User: The target is a cupin domain-containing protein from Pseudomonadota, and the binder is an antibody Fv.

Target sequence: MNHVFQLGIQDALAKLPGPDPDNRHYEILFQRGTAELLVYAPKGTDEQEIHDRDEFYFITQGSGKFFDGEKVTEVGAGCALFVAAGVEHRFLDFSDDLSMWVVFYGPVGGERGTTSP

Starting VH and VL: VH: DVQLQESGPSLVKPSQTLSLTCSVTGDPSPNDRWSWIRKFPGNRLEYMGYVNYGGSTSYNPSLKSRISITRDTSKNQYYLDLNSVTTEDTATYYCANMPGGYWGQGTLVTVSA VL: DIVLTQSPATLSVTPGNSVSLSCRASQSVYPIFHWYQQKSHESPRLLIKYASERVSGIPSRFSGSGSGTDFTLSINSVETEDFGMYFCQQRVSKGSTFGGGTKLEIK

A model of the two together, with the target as the first chain:
């Protein structure tokens, strides 16, 4: 049984456009337990909706700006971003080659989404 | 479906603290931001600030140390305190989840001697 | 503070005609820019988010455009239910600001 996964960013990008009719700029590459690894390469406008699980973005190529629901910052290759479940966010004014790994993990509502008494 | 309702006094004297409650049903996310916005006579809207489920806050700098927004997660309620009010604080006060497009009905608060 | 200037202050229109409402920001707000409708005795209703994305349930006669500092809300074939106040909003920084509003009224 193989418990190792390896895929380079260019091979991941070659799987786009993805199967989601509402956003064809991402694809799920690997799943284990709650964890999902995706490739994401938005084009034009990042019209993503608010996500219900915690996520990381790891930017592999390109540059742009990132709105975290409060402020706009510069982002580019080598940047890691964390966004908690339910947090509004968008990539803005980004280069045509912007691409990244995305990791979703944990429960719906995020790690703080466990039911309280 | 998310619903919001403001409650509190309709009349407050100058120099007192204005205290309002936002009651929320059908909360869609623990990280949602619950904002307060007010509408002055003459239709000017002013963003006041927010609190999220975890207790993190952000305030309009123009309200500085006069404002406090808090929450009670066991009651799903969010609170606005505005200190040292003057007649210029007379407005309709709304609570809202702005990214989701959910607004309360608003409550008119008059500040008068 | 980022100032949003809406024009015109009042816009009179005969139902069935089309209109455009303008909002100008004092500095770039990217497309982090939203349009609200508020009818008499009602709460604001979000129409357009991120300059051009119509919110679910909003009629297709509403559309938004622009980026940076100049933004437009268009209403194609105005209906009687569309009369009321329209506000623009930016949310670029910790503070948020609204425009002064445009009143859409029957001609």
């Amino acid at each position: 049984m193989n418990h190792v996964f390896q895929l380079g960013i260019q091979d991941a990008l070659a799987k786009l456009p993805g199967p989601d009719p509402d956003n064809r700029h991402y694809e799920i590459l690997f799943q284990r337990g709650t964890a999902e690894l995706l490739v994401y390469a938005p084009k034009g406008t990042d019209e993503q909706e608010i996500h219900d699980r915690d996520e990381f973005y790891f930017i592999t190529q390109g540059s742009g700006k990132f709105f975290d629901g409060e402020k706009v910052t510069e982002v580019g290759a080598g940047c890691a971003l964390f966004v908690a479940a339910g947090v509004e966010h968008r990539f803005l004014d980004f280069s045509d080659d912007l691409s990244m790994w995305v990791v979703f993990y944990g429960p719906v509502g995020g790690e703080r989404g466990t039911t309280s008494p | 479906d998310v619903q919001l309702q403001e409650s509190g006094p309709s009349l407050v004297k100058p120099s007192q603290t204005l205290s309002l409650t936002c009651s929320v049903t059908g909360d869609p996310s623990p990280n949602d931001r619950w904002s307060w916005i007010r509408k002055f006579p003459g239709n000017r809207l002013e963003y006041m600030g927010y609190v999220n489920y975890g207790g993190s806050t952000s305030y309009n700098p123009s309200l500085k140390s006069r404002i406090s927004i808090t929450r009670d997660t066991s009651k799903n309620q969010y609170y606005l305190d505005l200190n040292s009010v003057t007649t210029e604080d007379t407005a309709t006060y709304y609570c809202a989840n702005m990214p989701g497009g959910y607004w309360g009905q608003g409550t008119l608060v008059t500040v008068s001697a | 503070d980022i100032v949003l200037t809406q024009s015109p202050a009042t816009l009179s229109v005969t139902p069935g005609n089309s209109v455009s409402l303008s909002c100008r920001a004092s500095q770039s707000v990217y497309p982090i820019f939203h349009w609200y409708q508020q009818k008499s005795h009602e709460s604001p209703r979000l129409l357009i988010k991120y300059a051009s994305e119509r919110v679910s349930g909003i009629p297709s006669r509403f559309s938004g455009s622009g980026s940076g500092t100049d933004f437009t809300l268009s209403i194609n074939s105005v209906e009687t239910e569309d009369f009321g106040m329209y506000f623009c909003q930016q949310r670029v920084s910790k503070g948020s600001t609204f425009g002064g509003g445009t009143k859409l009224e029957i001609k």

Every structure and every binding outcome here is computed, not measured. Residues are numbered sequentially along each chain.

The first round combines VH Asn31Leu in CDR-H1, VH Met98Leu in CDR-H3 and VL Tyr30Glu in CDR-L1. What happens?

Model: In the starting model, VH Asn31 packs on the target's Ala85 and its side chain hydrogen-bonds to that residue's backbone. VH Met98 has no steady contact. VL Tyr30 packs on the target's Lys65, Val72, Leu92 and Asp93. The triple swap is predicted to bind worse, so the parent sequence stays as it was. Leu31 now reaches Arg112 only through its own backbone, Leu98 remains idle, and Glu30 holds nothing steadily. A likely cost is the packing lost when a small acid replaces the broad Tyr ring.

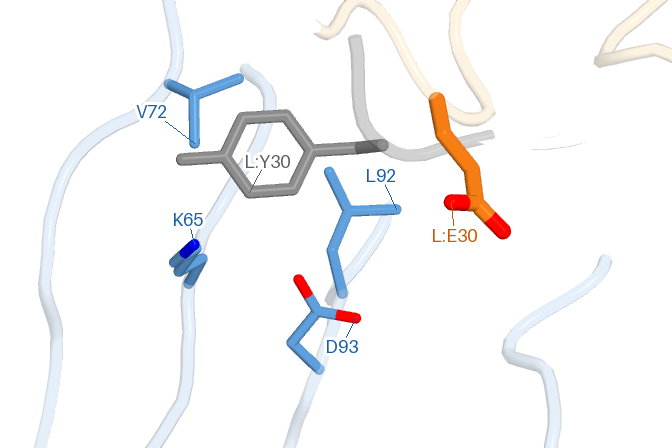
VL Tyr30Glu beside the target's Lys65, Val72, Leu92 and Asp93, with the old side chain in gray, the new one in orange and the target's residues in blue. Throughout, dashed lines are the polar contacts of just the one model drawn; a bond that most other predictions lack is treated as absent in the text.

User: Next, VH Asn31Lys, VH Pro99Phe in CDR-H3 and VL Ser93Thr in CDR-L3?

Model: Asn31 has the Ala85 contacts just described, VH Pro99 packs on the target's Glu88, and VL Ser93 only grazes Glu70. This combination underperforms in silico, and the parent sequence is unchanged. Lys31 shifts to Gly86 and Val87, Phe99 still packs on Glu88, and Thr93 makes the same slight touch as Ser. These contacts don't clearly explain the drop.

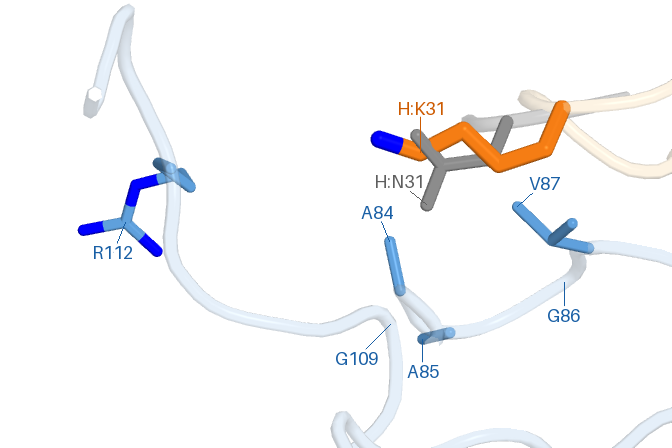
VH Asn31Lys near the target's Ala85, Gly86 and Val87.

User: What about VH Asn31Pro with VL Lys49Asn, in the framework, and VL Tyr50Ile in CDR-L2?

Model: VL Lys49 forms a salt bridge with the target's Glu49, though it also sits near the like-charged Arg90. VL Tyr50 hydrogen-bonds to Glu88 and packs on Arg90. With all three swaps, the modelled interface deteriorates sharply, and the parent sequence carries on. The model gives no trustworthy placement for the variant, so new contacts can't be read. One plausible reason is that Asn can't replace the charge of Lys, nor Ile the hydrogen bond of Tyr.

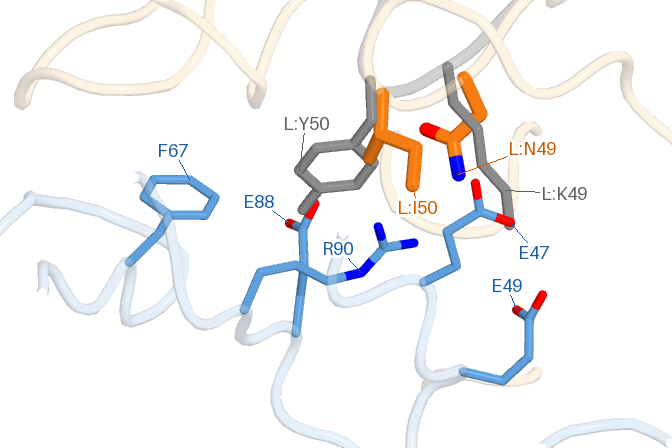
VL Lys49Asn and Tyr50Ile laid onto the earlier design's pose, near the target's Glu49, Glu88 and Arg90.

User: Then VH Asn31Ile and Asp32Tyr, both in CDR-H1, with VH Gly100Leu in CDR-H3?

Model: Asn31 still holds Ala85, Asp32 merely brushes Gly86, and Gly100 has no steady partner. Together the swaps are predicted to improve binding, and all three enter the parent sequence. Ile31 contacts Arg112 through its backbone, Tyr32 packs on the target's Ala84, Gly86 and Val87, and Leu100 packs on Ile50. The added nonpolar and aromatic surface probably helps, but the round can't say which swap matters most.

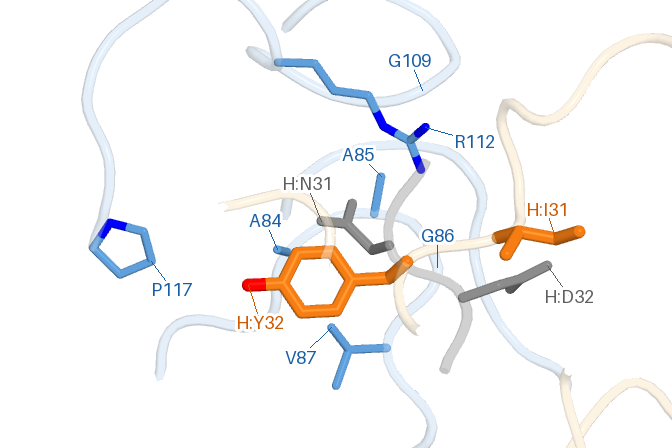
VH Asn31Ile and Asp32Tyr near the target's Ala84, Gly86, Val87 and Arg112.

User: On that parent, how do VH Ser29Leu in CDR-H1, VL Pro31Ile in CDR-L1 and VL Val92Trp in CDR-L3 do?

Model: Ser29 packs on the target's Val108 and makes a backbone hydrogen bond to Arg112. VL Pro31 packs on Leu92, and VL Val92 lightly touches Glu70 and Lys71. The trio is predicted to destabilize the complex severely, so none of it is kept. Leu29 moves over to Asp52, Ile31 stays on Leu92, and Trp92 packs on Val72. Greasy Leu against a charged Asp looks like a poor match, which may be part of the cost.

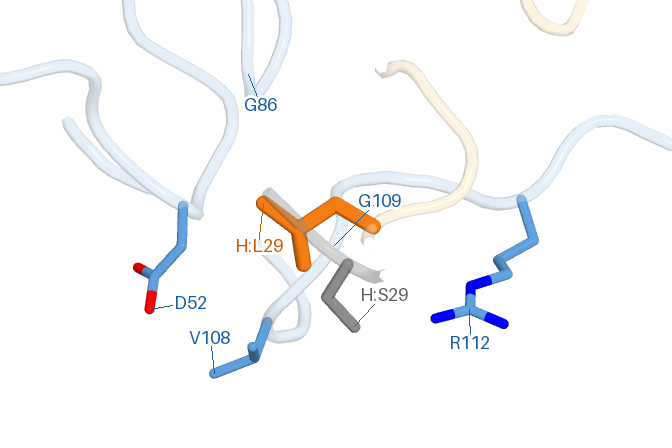
VH Ser29Leu near the target's Asp52, Val108 and Arg112.

User: And VH Ile31Ala, VH Arg33Pro in CDR-H1 and VL Ser93Pro?

Model: Ile31 has its backbone bond to Arg112. VH Arg33 pairs with the target's Glu70 in a salt bridge, and its side chain hydrogen-bonds to the backbone of Gly69. VL Ser93 still only grazes Glu70. This version is predicted to bind worse, and the parent sequence holds. The binder shifts on the target: Ala31 packs on Ala85, Pro33 barely meets Gly86, and Pro93 finds nothing steady. Pro can't supply the positive charge that Arg33 offers Glu70, a likely contributor.

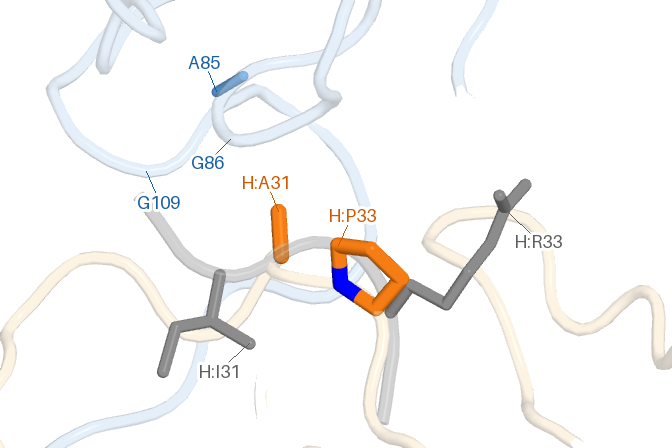
VH Ile31Ala and Arg33Pro near the target's Ala85, Gly86 and Gly109, with the old binder laid onto the new pose.

User: Does VH Tyr50Phe in CDR-H2 with VL Arg91Ser in CDR-L3 change much?

Model: VH Tyr50 hydrogen-bonds to the target's Glu70, and VL Arg91 forms a salt bridge with Glu88. The pair is predicted to impair binding heavily, and the parent sequence remains. Phe50 packs on Glu70 without the hydrogen bond, while Ser91 only brushes Phe67. Both swaps leave an acidic target residue with less polar pairing, which probably hurts, though their shares can't be separated.

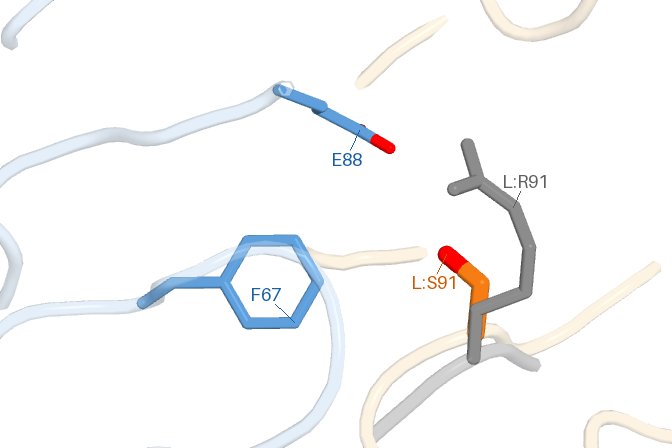
VL Arg91Ser beside the target's Phe67 and Glu88.

User: Now VH Pro30Asn in CDR-H1, VH Tyr53Arg in CDR-H2 and VL Ser93Thr?

Model: Pro30 makes only slight contact with Gly86 and Arg112. VH Tyr53 packs on the target's Arg112 and hydrogen-bonds to its backbone. VL Ser93 is near Glu70. The combination outperforms the parent in silico, so all three swaps are carried forward. Asn30 packs on Asp52, Thr93 behaves like Ser, and Arg53 packs on Ala85 while its side chain hydrogen-bonds to the backbones of Ala85 and Gly109. Those bonds may outweigh Arg53's closeness to the like-charged Arg112.

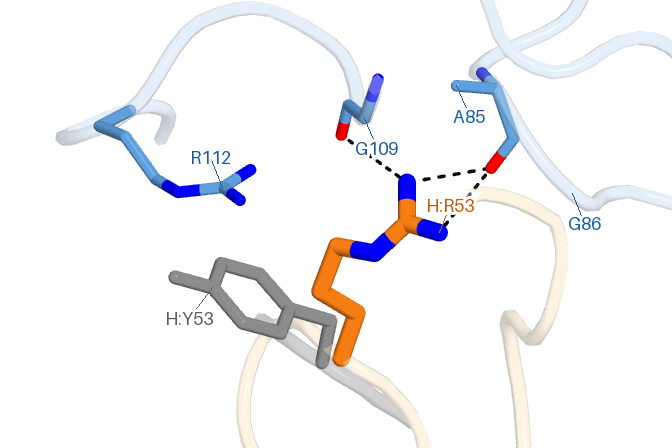
VH Tyr53Arg near the target's Ala85, Gly109 and Arg112.

User: From there, VH Tyr32Arg, VH Asn52Val in CDR-H2 and VL Glu53Ser in CDR-L2?

Model: Tyr32 packs on Gly86 and Val87, and Asn52 has no steady contact. VL Glu53 forms a salt bridge with the target's Arg90, despite lying against the like-charged Glu47. The modelled interface deteriorates badly, and the parent sequence is retained. The binder settles differently: Arg32 packs on Glu49 and Ile50, Val52 on Ile50 and Gly86, and Ser53 hydrogen-bonds to Glu47. Losing the charge pair with Arg90 is one likely cost.

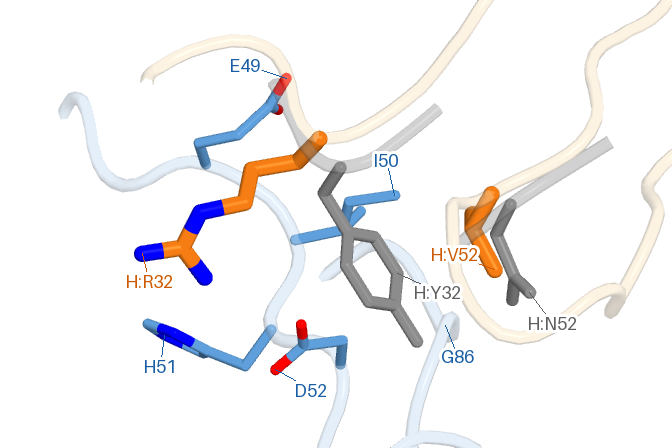
VH Tyr32Arg and Asn52Val near the target's Glu49, Ile50 and Gly86, with the old binder laid onto the new pose.

User: What do VH Asn30Thr, Tyr50Leu and Pro99Tyr do together?

Model: Asn30 packs on Asp52, Tyr50 hydrogen-bonds to Glu70, and Pro99 packs on Glu88. The three swaps are predicted to bind far worse, leaving the parent sequence as it is. Thr30 has only faint contacts, and Leu50 packs on Glu70. Tyr99 gains a hydrogen bond to Glu49 and packs on Ile50 and Glu88, so extra contacts alone don't bring a better prediction. Leu can't hydrogen-bond to Glu70 through its side chain, a plausible weakness.

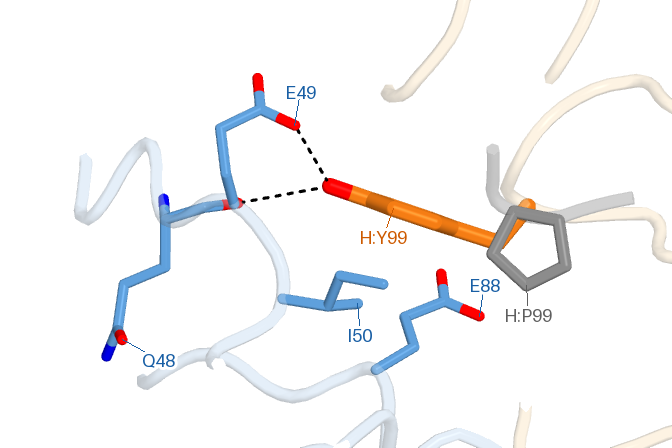
VH Pro99Tyr near the target's Glu49, Ile50 and Glu88.

User: VH Gly54Lys in CDR-H2 with VL Tyr50Arg?

Model: Gly54 has no steady contact, while VL Tyr50 hydrogen-bonds to Glu88 and packs on both Glu88 and Arg90. The double swap is predicted to destabilize the complex strongly, and it is dropped. The variant has no reliable modelled placement, so its contacts stay unknown. Arg50 would bring a second positive charge close to the target's Arg90, which may be unfavorable.

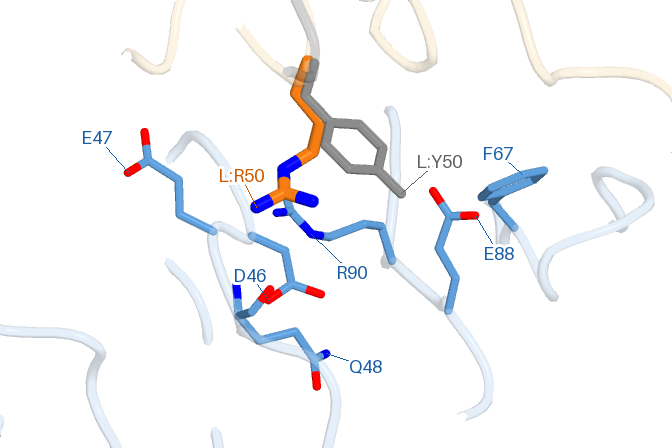
VL Tyr50Arg laid onto the earlier design's pose, near the target's Glu88 and Arg90.

User: And VH Ser29Gly and Tyr32Arg with VL Tyr50Lys?

Model: Ser29 packs on Val108, Tyr32 on Gly86 and Val87, and VL Tyr50 keeps its Glu88 and Arg90 contacts. This set underperforms the parent by a wide margin in silico, so the parent sequence stands. Again the model can't place the variant dependably. Lys50, like Arg, would add positive charge near Arg90, but the other two swaps may share the blame.

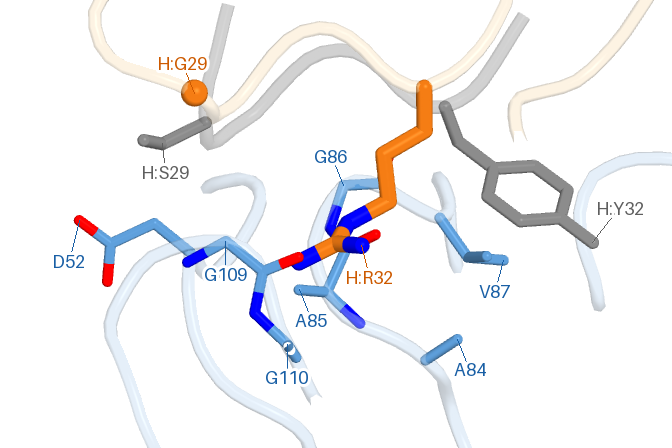
VH Ser29Gly and Tyr32Arg laid onto the earlier design's pose, near the target's Asp52, Gly86 and Val87.

User: VL Pro31Ile returns, this time with VL Ser96Pro in CDR-L3. What is predicted?

Model: Pro31 packs on the target's Leu92, and Ser96 has no steady contact. The pair is predicted to improve binding, and both swaps join the parent sequence. Ile31 still packs on Leu92, and Pro96 still touches nothing steadily. The contacts barely change, so they don't explain the gain.

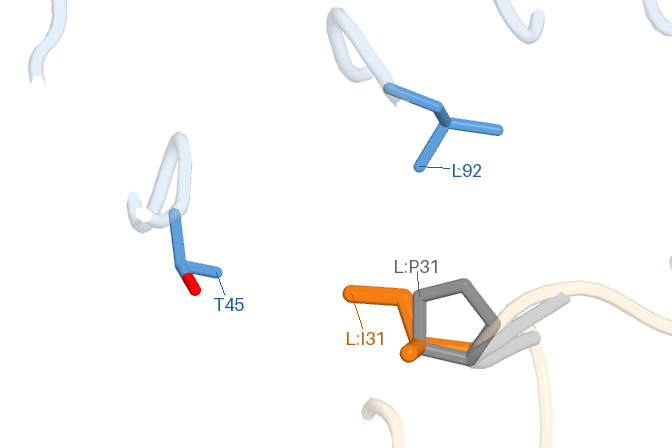
VL Pro31Ile near the target's Thr45 and Leu92.

User: VH Ser29Pro with VL Tyr30Ile?

Model: Ser29 now lightly touches several target residues, including Asp52, Ala85 and Gly109, while VL Tyr30 packs on Lys65, Val72 and Leu92. Predicted binding falls steeply, and the parent sequence is kept. No dependable placement emerges to show new contacts. Ile is greasy enough for Val72 and Leu92 but lacks Tyr's broad ring, a possible reason.

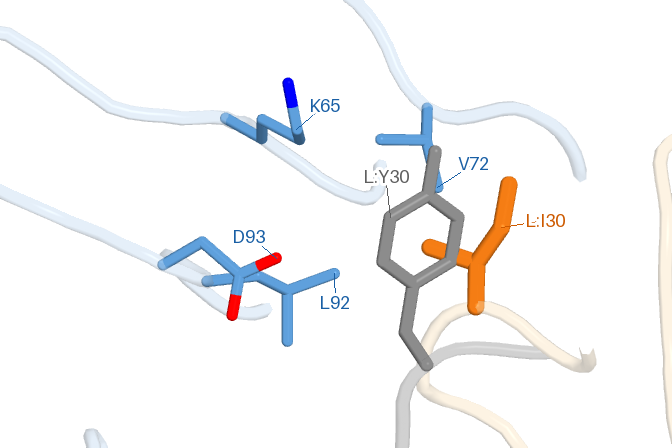
VL Tyr30Ile laid onto the earlier design's pose, near the target's Lys65, Val72 and Leu92.

User: VH Arg33Lys and Tyr50Trp, with VL Val92Thr?

Model: Arg33 has its salt bridge with Glu70 and its bond to the Gly69 backbone, Tyr50 hydrogen-bonds to Glu70, and VL Val92 makes only passing contacts. The trio is predicted to impair binding greatly, so the parent sequence is unchanged. The model is unsure where this variant sits. Lys keeps the charge but not Arg's shape, and Trp is bulkier than Tyr, so either may disturb the fit around Glu70.

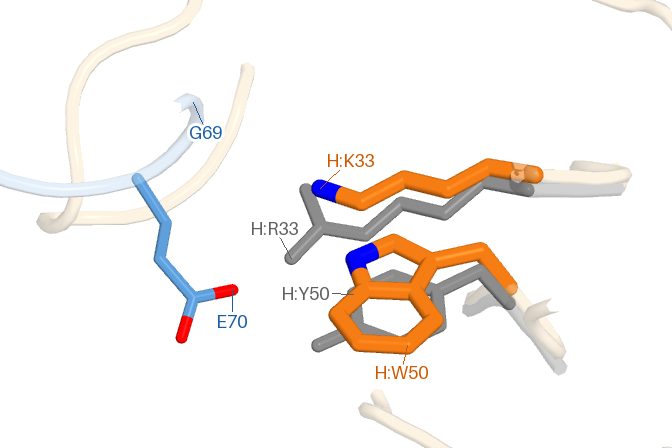
VH Arg33Lys and Tyr50Trp laid onto the earlier design's pose, near the target's Gly69 and Glu70.

User: Which sequence is the overall best, and what does this target want from a binder?

Model: The best is the parent sequence as it now stands, predicted to bind far better than the start. It carries VH Pro30Asn, Asn31Ile, Asp32Tyr, Tyr53Arg and Gly100Leu, and VL Pro31Ile, Ser93Thr and Ser96Pro.

Final VH and VL: VH: DVQLQESGPSLVKPSQTLSLTCSVTGDPSNIYRWSWIRKFPGNRLEYMGYVNRGGSTSYNPSLKSRISITRDTSKNQYYLDLNSVTTEDTATYYCANMPLGYWGQGTLVTVSA VL: DIVLTQSPATLSVTPGNSVSLSCRASQSVYIIFHWYQQKSHESPRLLIKYASERVSGIPSRFSGSGSGTDFTLSINSVETEDFGMYFCQQRVTKGPTFGGGTKLEIK

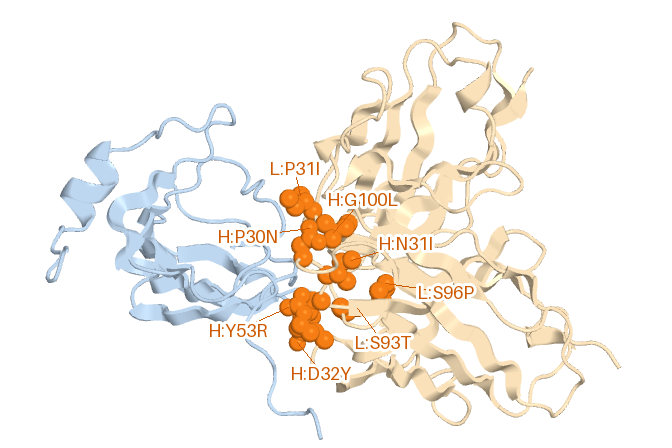
The whole final complex, with the target in pale blue, the binder in pale orange and the side chains that differ from the start as orange spheres.

The predictions favor matching the target's charged patches. VH Arg33 and Tyr50 serve Glu70, VL Arg91 and Tyr50 serve Glu88, VL Lys49 pairs with Glu49, and VL Glu53 pairs with Arg90. Every replacement tried at these positions came in a losing round, including Phe, Leu and Trp at VH 50 and Ile, Arg and Lys at VL 50.

Elsewhere the target favors nonpolar or aromatic surface: VL Tyr30 on Val72 and Leu92, VL Ile31 on Leu92, VH Tyr32 on Gly86 and Val87, and VH Leu100 on Ile50. VH Arg53 suits the exposed backbone at Ala85 and Gly109.

The predictions advise against Glu or Ile at VL 30, Arg at VH 32, and Leu, Gly or Pro at VH Ser29. VH Pro99 also looks best left alone, since Phe and Tyr both appeared in losing rounds. Because swaps always came in groups, these are leanings, not isolated effects. VL Pro31Ile shows why: it appears in one losing round and one winning round, so its companions matter.